Designing a minibinder against a CENP-V/GFA domain-containing protein

The target is a CENP-V/GFA domain-containing protein from Alphaproteobacteria.

Target sequence: MINVGGEMSLRAQCACRSVSIELARDPVRCFVCHCDYCQRLTGSFGSAVAIFREQDVLAMSGDGIEFEPNMPKWPGLNKYVCPKCYSNVHWVNPKAFPGMRLVSLGCLDDPSAFKLARTVQNQYRPTWCPQLDATEAFEAYPE

Starting minibinder: FSKLEKRHFKHLVQILGEEDTLDVLREIFAKMGLSKEVIEQIVENAKQGNYDEAFRLIDSLPN

A model of the two together, with the target as the first chain:
Amino acid sequence: MINVGGEMSLRAQCACRSVSIELARDPVRCFVCHCDYCQRLTGSFGSAVAIFREQDVLAMSGDGIEFEPNMPKWPGLNKYVCPKCYSNVHWVNPKAFPGMRLVSLGCLDDPSAFKLARTVQNQYRPTWCPQLDATEAFEAYPE
Amino acid sequence: FSKLEKRHFKHLVQILGEEDTLDVLREIFAKMGLSKEVIEQIVENAKQGNYDEAFRLIDSLPN
Repeated sequence: MINVGGEMSLRAQCACRSVSIELARDPVRCFVCHCDYCQRLTGSFGSAVAIFREQDVLAMSGDGIEFEPNMPKWPGLNKYVCPKCYSNVHWVNPKAFPGMRLVSLGCLDDPSAFKLARTVQNQYRPTWCPQLDATEAFEAYPE
Repeated sequence: FSKLEKRHFKHLVQILGEEDTLDVLREIFAKMGLSKEVIEQIVENAKQGNYDEAFRLIDSLPN
């Protein structure tokens, strides 16, 4: 637990703990996307994400690799991946999430600390995945 | 610097909610050096659903 100007910090780590990111305060929001890309990306029901403002990033540690995945719908997405365990720890998308740092919720030291605000793209949610406990749920992206 | 599009704004509203989305945008525009008056003009149009006018104002901003 690190005290920075009287504030407590948060940490997210990859599975092997060699890559990490430190955040100055709680995420703005946590959400889950159930779209088919997020299902394939995670090999699961979707992607669970904690959203931070870029200014709240205190440090990045380890020898992560940045790369831009082939995502025609979301150009400019830049992922920060652990080369040893392939965890997708954090990323940015300046067009869709300007000024924000996105972190895989499961990489936080305590992912249970935060409530889900939104689930999106529920039209793709697998039938074996129940509706998650979130404040709001959306079937599709807005028009 | 980065150009904000209507579809990305609407997507962000779905993820964050309108109030938090507008707060993020205020911060970004202030960091770009926009006056408080211009920022609130953009935000007020967005709150009222006048997205064409809000994005017209955004598109008129210098790089």

Every structure and every effect on binding described here is computed, not measured.

1. What does p.Gln14Glu/p.Leu16Ala/p.Val24Pro do to the starting binder? Binder Gln14 hydrogen-bonds to the backbone of target Ala140, Leu16 rests against target Arg29 and Ile51, and Val24 meets target Met100. Result: predicted affinity decreases, and the starting design remains the current lead. The variant cannot be placed reliably on the target, so its contacts are unknown. Proline may disrupt helix 2, while alanine offers less packing surface than leucine.

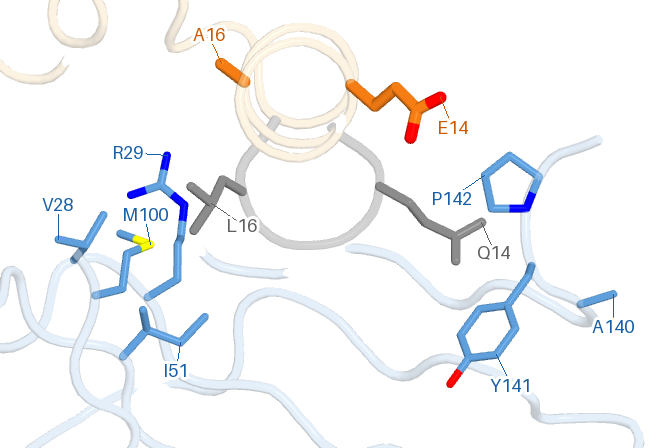
Mutations p.Gln14Glu/p.Leu16Ala are overlaid on the earlier pose near target Arg29, Ile51 and Ala140, with old side chains gray, new ones orange and target residues blue. Throughout, dashed lines are the polar contacts of just the one model drawn; the text counts only contacts that most of the models share.

2. How does p.Leu4Ile/p.His8Arg/p.Gly17Ala/p.Val24Ala fare? In helix 1, binder His8 lies against target Trp74, Lys95 and Ala96. Binder Val24 touches target Met100, while Leu4 and Gly17 only graze the target. Result: predicted binding is weaker. No dependable bound structure emerges, but arginine near target Lys95 could bring charge repulsion, and Ala24 may pack less well.

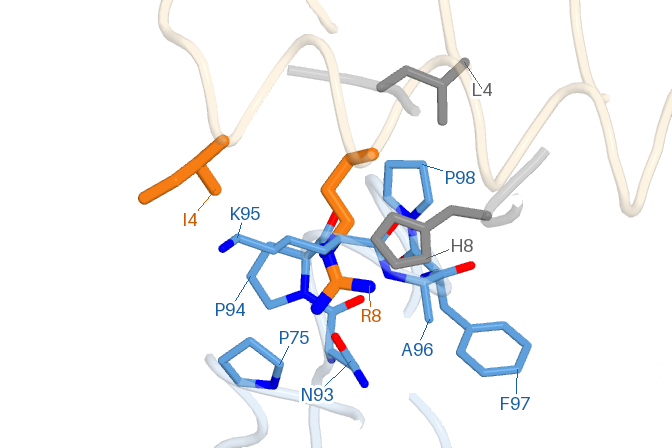
Mutations p.Leu4Ile/p.His8Arg are overlaid on the earlier pose beside target Pro75, Lys95 and Ala96.

3. What follows from p.His11Asp/p.Leu12Phe/p.Leu16Met/p.Asp20Leu? Binder His11 sits among target Trp74, Phe97 and Tyr141. The two leucines cover target Phe97, Pro98, Arg29 and Ile51, and binder Asp20 forms a salt bridge with that arginine. Result: predicted affinity is lower. The pose is uncertain; plausible costs are a charge placed among aromatic rings and the removal of the salt bridge.

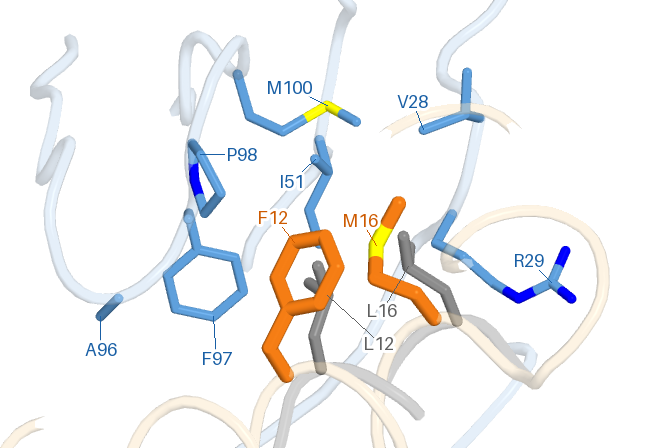
Mutations p.Leu12Phe/p.Leu16Met appear with target Arg29, Ile51, Phe97 and Pro98.

4. What happens with p.Arg7Phe/p.His11Phe/p.Lys47Arg/p.Phe55Tyr? Binder Arg7 just brushes target Lys73, one helical turn from His11 in the target's aromatic patch. Binder Lys47 and Phe55 make no lasting target contact. Result: predicted affinity increases, and this variant becomes the current lead. Phe7 lies against target Lys73, Trp74, Tyr141 and Pro142, while Phe11 keeps the histidine's partners and adds target Val120 and Pro142. The two nonpolar rings probably suit this patch, although neither is tested alone.

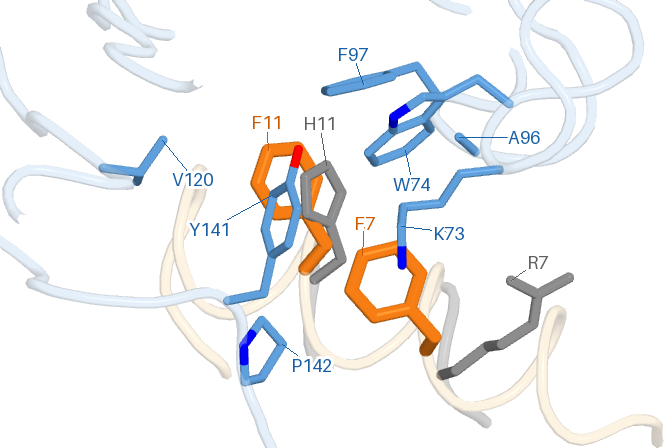
Mutations p.Arg7Phe/p.His11Phe are shown with target Lys73, Trp74, Phe97 and Tyr141.

5. How do the rings of p.Phe7His/p.Phe11Tyr compare? Both binder phenylalanines touch target Trp74 and Tyr141. Result: the variant has lower predicted affinity than the current lead. Its placement is unreliable, but both new rings carry polar groups that may be costly to bury without well-placed hydrogen-bond partners.

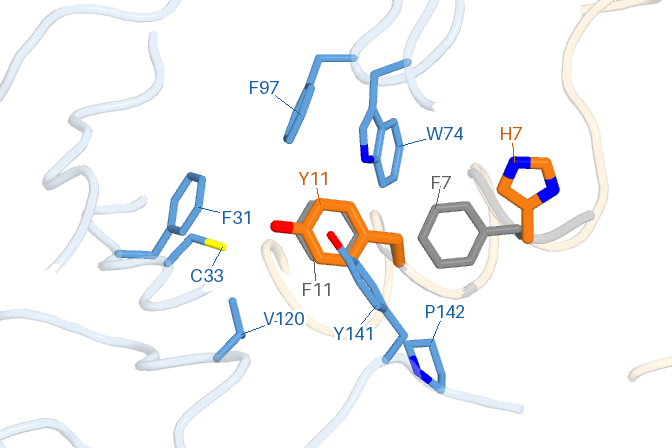
Mutations p.Phe7His/p.Phe11Tyr appear among target Phe31, Trp74, Phe97 and Tyr141.

6. What is the effect of p.His8Tyr/p.Ile15Phe/p.Asp20Tyr/p.Ile28Phe? Binder His8 hydrogen-bonds to the backbone of target Lys73, Ile15 meets target Phe31 and Phe97, Asp20 pairs with target Arg29, and Ile28 touches target Pro98. Result: predicted affinity decreases. With no trustworthy pose, the cause stays open. Rings may crowd the spaces the isoleucines fill, and tyrosine cannot replace the aspartate's charge.

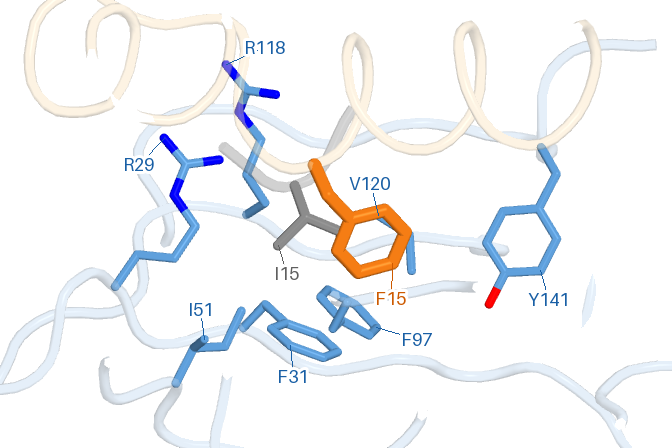
Mutation p.Ile15Phe is shown near target Phe31, Phe97 and Val120.

7. What does p.Leu4Asp/p.His8Tyr change? In the current lead, binder Leu4 leans on target Lys73 and Pro75, and His8 touches target Trp74 and Ala96 besides making its hydrogen bond. Result: predicted binding is much stronger, and both mutations are carried forward. Tyr8 keeps those contacts and adds target Lys95, while Asp4 has no steady partner. Farther along, binder Glu18 gains a salt bridge to target Arg29. Extra packing and a negative charge near target lysines may both help, but their shares cannot be separated.

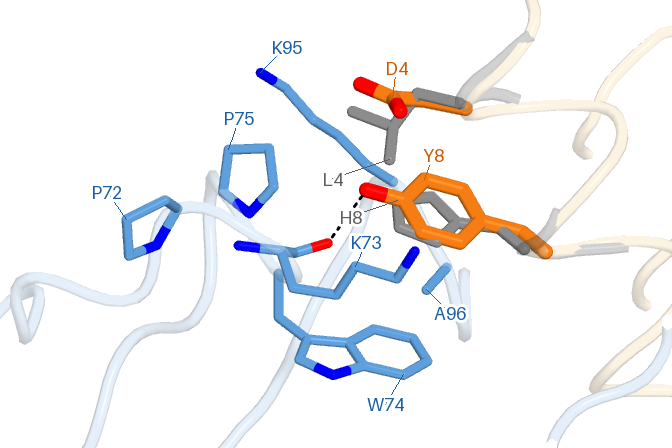
Mutations p.Leu4Asp/p.His8Tyr appear beside target Lys73, Trp74, Pro75 and Lys95.

8. How does the binder respond to p.Glu18Lys/p.Asp59Ser? Its Glu18, in the loop after helix 1, forms salt bridges with target Arg29 and Arg118, though it also lies near target Glu136. Binder Asp59 hardly reaches target Glu143. Result: predicted affinity decreases sharply. Neither new residue keeps a target contact. The likeliest cause is the charge reversal, which sets lysine against two arginines.

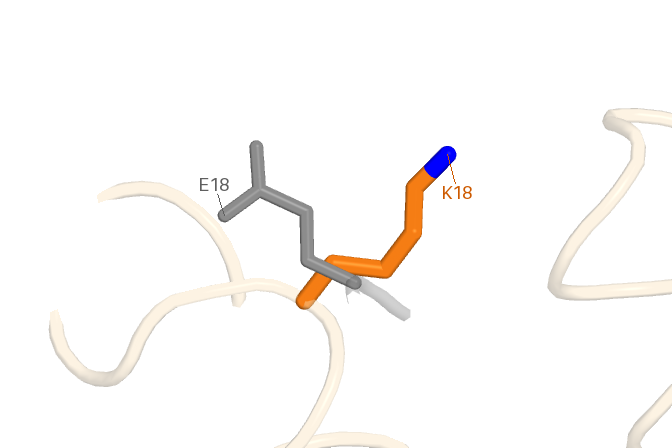
Mutation p.Glu18Lys is shown with the old binder overlaid on the new pose and no target residue near enough to draw.

9. What comes of p.Lys10Trp/p.Val24Trp/p.Tyr55Gln? Binder Lys10 and Tyr55 both touch target Pro142, and the lysine hydrogen-bonds to the backbone of target Glu143. Binder Val24 meets target Val28 and Met100. Result: predicted binding is far weaker. Trp10 shifts to target Phe138 and Tyr141 without that bond, Gln55 meets target Tyr141, and Trp24 adds target Ile51 and Arg53. Binder Ile28 and Lys31 lose packing, so the bulk at 24 may push helix 2 out of place.

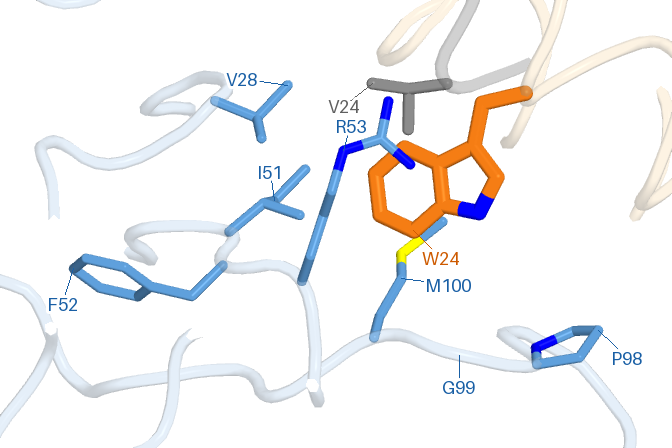
Mutation p.Val24Trp appears with target Val28, Ile51, Arg53 and Met100.

10. Where does p.Tyr51Phe/p.Asp59Glu lead? In helix 4, binder Tyr51 hydrogen-bonds to target Arg118 and rests on target Phe138, while Asp59 skims target Glu143. Result: predicted affinity is essentially unchanged, and the current lead stays. Phe51 still meets target Phe138, and Glu59 has no lasting contact. The tyrosine's hydrogen bond therefore seems dispensable.

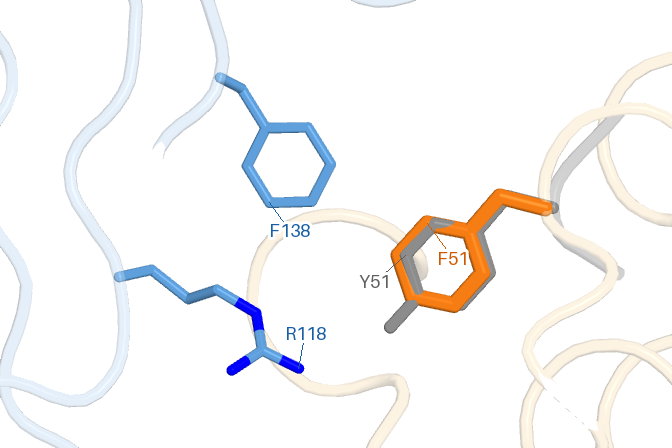
Mutation p.Tyr51Phe is shown beside target Arg118 and Phe138.

11. How does p.Phe11Gln/p.Lys31Asn perform? Binder Phe11 nestles against target Trp74, Phe97 and Tyr141, and Lys31 in helix 2 lies on target Pro98. Result: predicted affinity is much lower. Gln11 touches target Trp74 and Pro142 but leaves the other rings, and Asn31 loses contact. A polar amide probably covers the aromatic patch poorly, though either mutation could contribute.

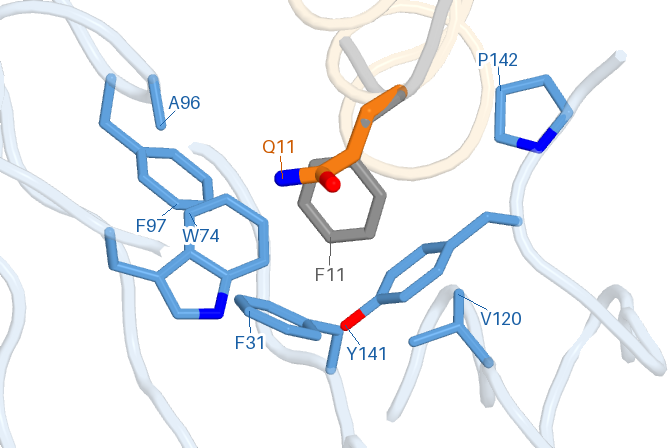
Mutation p.Phe11Gln appears among target Trp74, Phe97, Tyr141 and Pro142.

12. What about p.Lys10Glu/p.Phe11Met/p.Tyr55Arg? Binder Lys10 and Tyr55 hold the end of the target chain around Pro142, next to the aromatic patch that binder Phe11 occupies. Result: there is a large decrease in predicted affinity. Met11 retains the aromatic partners, but Glu10 loses the hydrogen bond to target Glu143, and Arg55 makes no steady contact. An acid near that glutamate may be unfavorable, and flexible methionine may be an imperfect substitute for a ring.

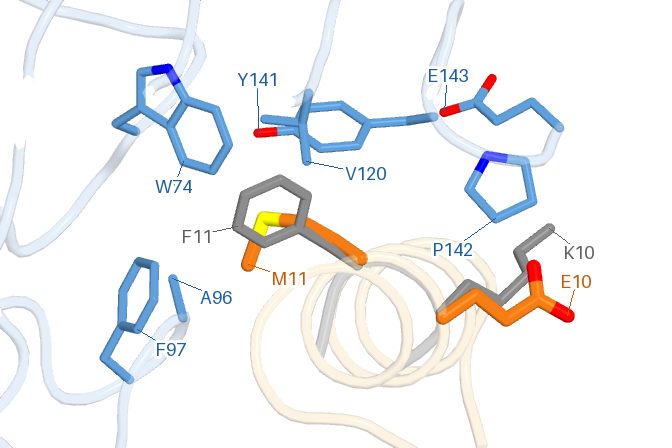
Mutations p.Lys10Glu/p.Phe11Met are shown with target Trp74, Phe97, Pro142 and Glu143.

13. What does p.Tyr8Val/p.Gly17Leu/p.Glu18Ala/p.Glu27Ala do? Binder Tyr8 contacts target Lys73, Trp74, Lys95 and Ala96, and Gly17 grazes target Arg118. Binder Glu18 pairs with target Arg29 and Arg118, and Glu27 with target Arg53. Result: predicted binding is much weaker. Val8 keeps only target Trp74 and Ala96, and the alanines give up the salt bridges. These losses probably outweigh a new hydrogen bond from the backbone of binder Leu17 to target Arg118.

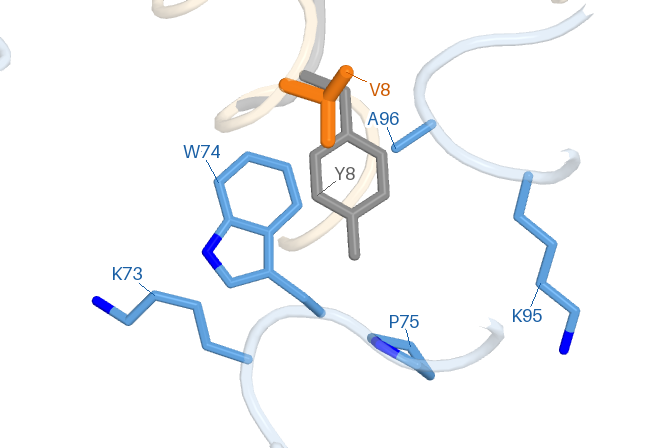
Mutation p.Tyr8Val appears beside target Lys73, Trp74, Lys95 and Ala96.

14. How does p.Lys10His/p.Glu18Arg/p.Glu27Asp/p.Met32Gly compare? Binder Lys10 contacts target Pro142 and Glu143, both binder glutamates pair with target arginines, and Met32 covers target Pro98. Result: predicted affinity is far lower. Asp27 preserves the salt bridge to target Arg53, but His10 keeps only target Pro142, and Arg18 and Gly32 have no stable partners. A positive charge at 18 is again a likely cost, alongside the lost packing.

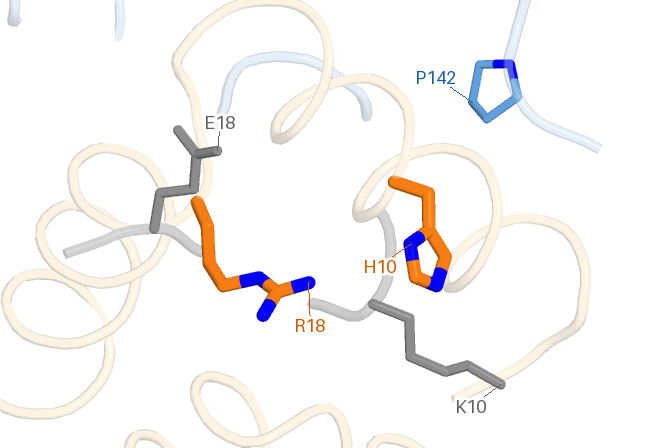
Mutations p.Lys10His/p.Glu18Arg are shown with target Pro142, the old binder overlaid on the new pose.

15. What happens with p.Lys10Phe/p.Gly17Ala/p.Asp20Leu? Binder Lys10 bonds to the backbone of target Glu143, while in the loop Gly17 brushes target Arg118 and Asp20 pairs with target Arg29. Result: predicted affinity decreases steeply. Phe10 lies against target Tyr141 and Pro142, and the Ala17 backbone bonds to target Arg118, but Leu20 finds no partner. The new contacts apparently cannot offset losing the salt bridge and the lysine's hydrogen bond.

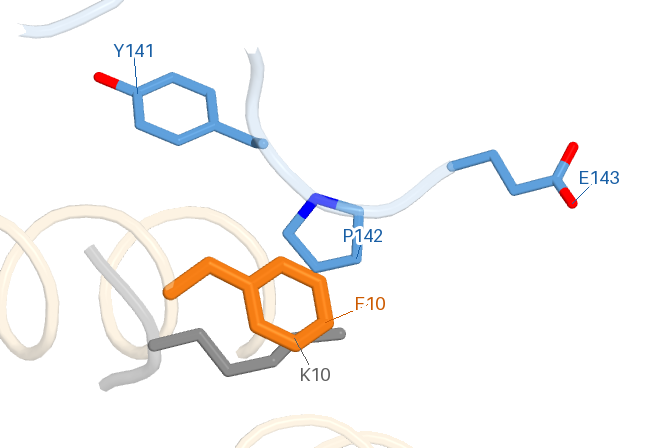
Mutation p.Lys10Phe appears next to target Tyr141, Pro142 and Glu143.

16. What is the effect of p.Tyr8His/p.Phe11Trp/p.Glu18Ser? Binder Tyr8 spans target Trp74, Lys95 and Ala96, Phe11 sits in the aromatic patch, and Glu18 bridges target Arg29 and Arg118. Result: predicted affinity is higher, making this variant the current lead. Trp11 keeps the aromatic partners, reaches target Phe31 and hydrogen-bonds to target Tyr141. Ser18 hydrogen-bonds to both arginines without putting a negative charge near target Glu136, while His8 gives up target Lys95. Fuller packing at 11 with preserved polar pairing at 18 may explain the net gain.

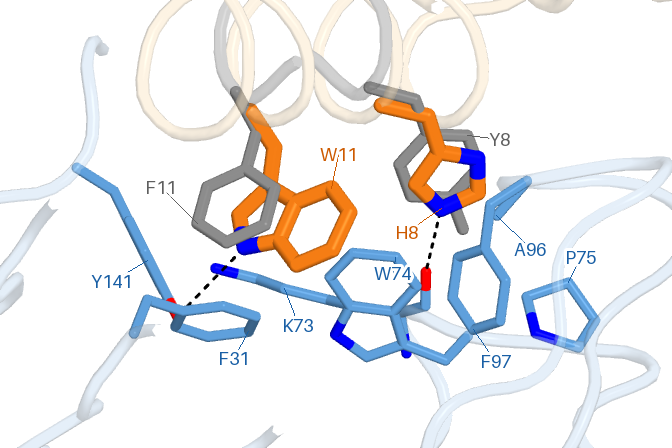
Mutations p.Tyr8His/p.Phe11Trp are shown among target Phe31, Trp74, Phe97 and Tyr141.

17. How does p.Phe7Ile/p.Leu12Lys/p.Ser18Ala/p.Tyr55Leu fare? Binder Phe7 rests on target Lys73, Trp74 and Tyr141, and Leu12 skims target Ala96 and Phe97. Binder Ser18 bonds to the two target arginines, and Tyr55 meets target Pro142. Result: predicted binding is far weaker. The complex is too uncertain to reveal contacts. Removing two rings and the serine hydroxyl, while adding a charge beside a nonpolar surface, could all contribute.

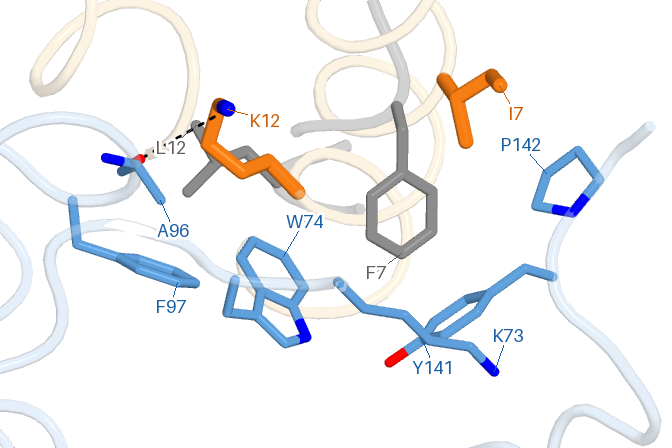
Mutations p.Phe7Ile/p.Leu12Lys appear with target Trp74, Ala96, Phe97 and Tyr141.

18. What follows from p.Phe7Trp/p.Trp11Val/p.Ile15Leu? Along one face of helix 1, binder Phe7 and Trp11 share target Trp74 and Tyr141, and Ile15 meets target Phe31 and Val120. Result: predicted affinity is about the same, so the current lead is kept. Val11 touches only target Trp74 and Tyr141, but Trp7 adds a hydrogen bond to the backbone of target Pro142, and binder Leu12 and Leu15 pick up target Phe97. The neighbors seem to compensate for the smaller residue at 11.

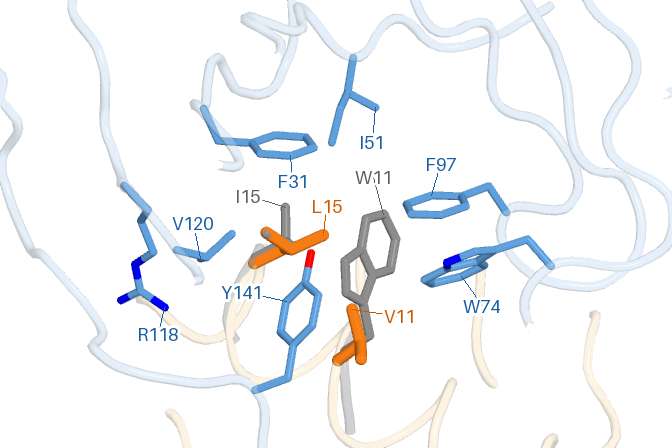
Mutations p.Trp11Val/p.Ile15Leu are shown near target Phe31, Trp74, Phe97 and Val120.

19. What does p.Trp11Leu/p.Asp20Thr/p.Lys31Asn change? Binder Trp11 contacts target Phe31, Trp74, Phe97 and Tyr141, Asp20 pairs with target Arg29, and Lys31 touches target Pro98. Result: predicted affinity decreases greatly. Leu11 meets only target Val120, Thr20 replaces the salt bridge with a hydrogen bond, and Asn31 stays on the proline. Withdrawal from the aromatic patch, here without mutations at 7 and 15 to compensate, probably adds to the cost of the lost charge.

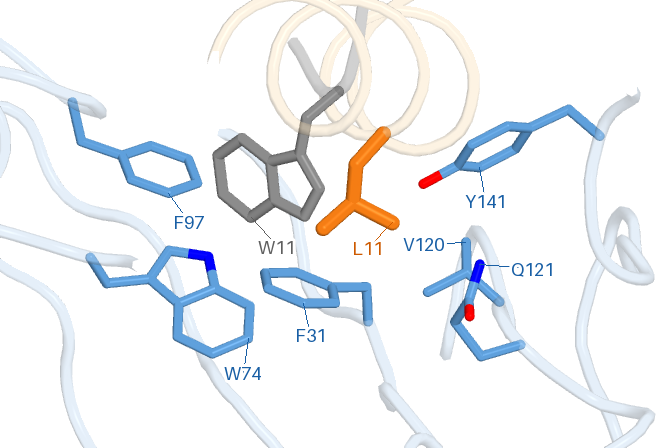
Mutation p.Trp11Leu appears among target Phe31, Trp74, Val120 and Tyr141.

The best design overall is variant 16, with much higher predicted affinity than the starting binder. It carries p.Leu4Asp/p.Arg7Phe/p.His11Trp/p.Glu18Ser/p.Lys47Arg/p.Phe55Tyr, with position 8 back at histidine.

Final sequence: FSKDEKFHFKWLVQILGSEDTLDVLREIFAKMGLSKEVIEQIVENARQGNYDEAYRLIDSLPN

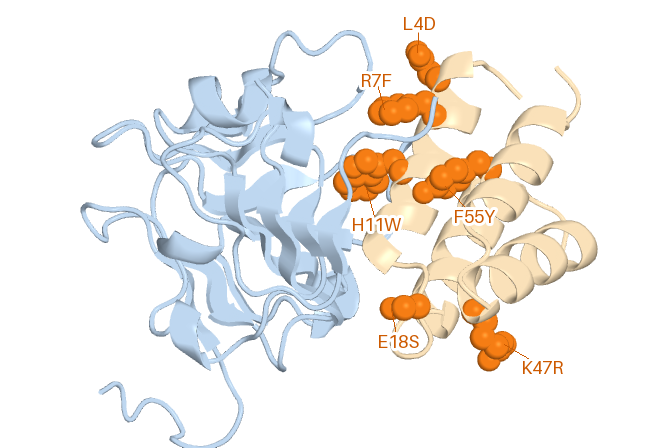
The final complex shows the target in pale blue and the binder in pale orange, with side chains that differ from the start as orange spheres.

Because every variant combines mutations, the preferences at single positions are inferences. The predictions favor a binder helix that covers target Phe31, Trp74, Phe97 and Tyr141 with large nonpolar side chains: a ring at 7, tryptophan or phenylalanine at 11, and isoleucine or leucine at 15. Valine at 11 is tolerated alongside Trp7 and Leu15. Histidine or tyrosine at 8, Lys10 and Gln14 border this patch with hydrogen bonds to the target backbone, and Asp4 accompanies a large predicted gain despite having no steady contact.

Facing the target's arginines, the predictions favor oxygen-bearing side chains: serine or glutamate at binder position 18 for target Arg29 and Arg118, aspartate at 20 for target Arg29, and an acid at 27 for target Arg53. Binder Val24, Ile28 and Met32 supply moderately sized nonpolar contacts around target Pro98 and Met100, while rings at 51 and 55 meet target Phe138 and Pro142. The predictions disfavor designs with a positive charge or alanine at 18, no acid at 20, proline or great bulk at 24, or less coverage of the aromatic patch without compensation from neighboring residues.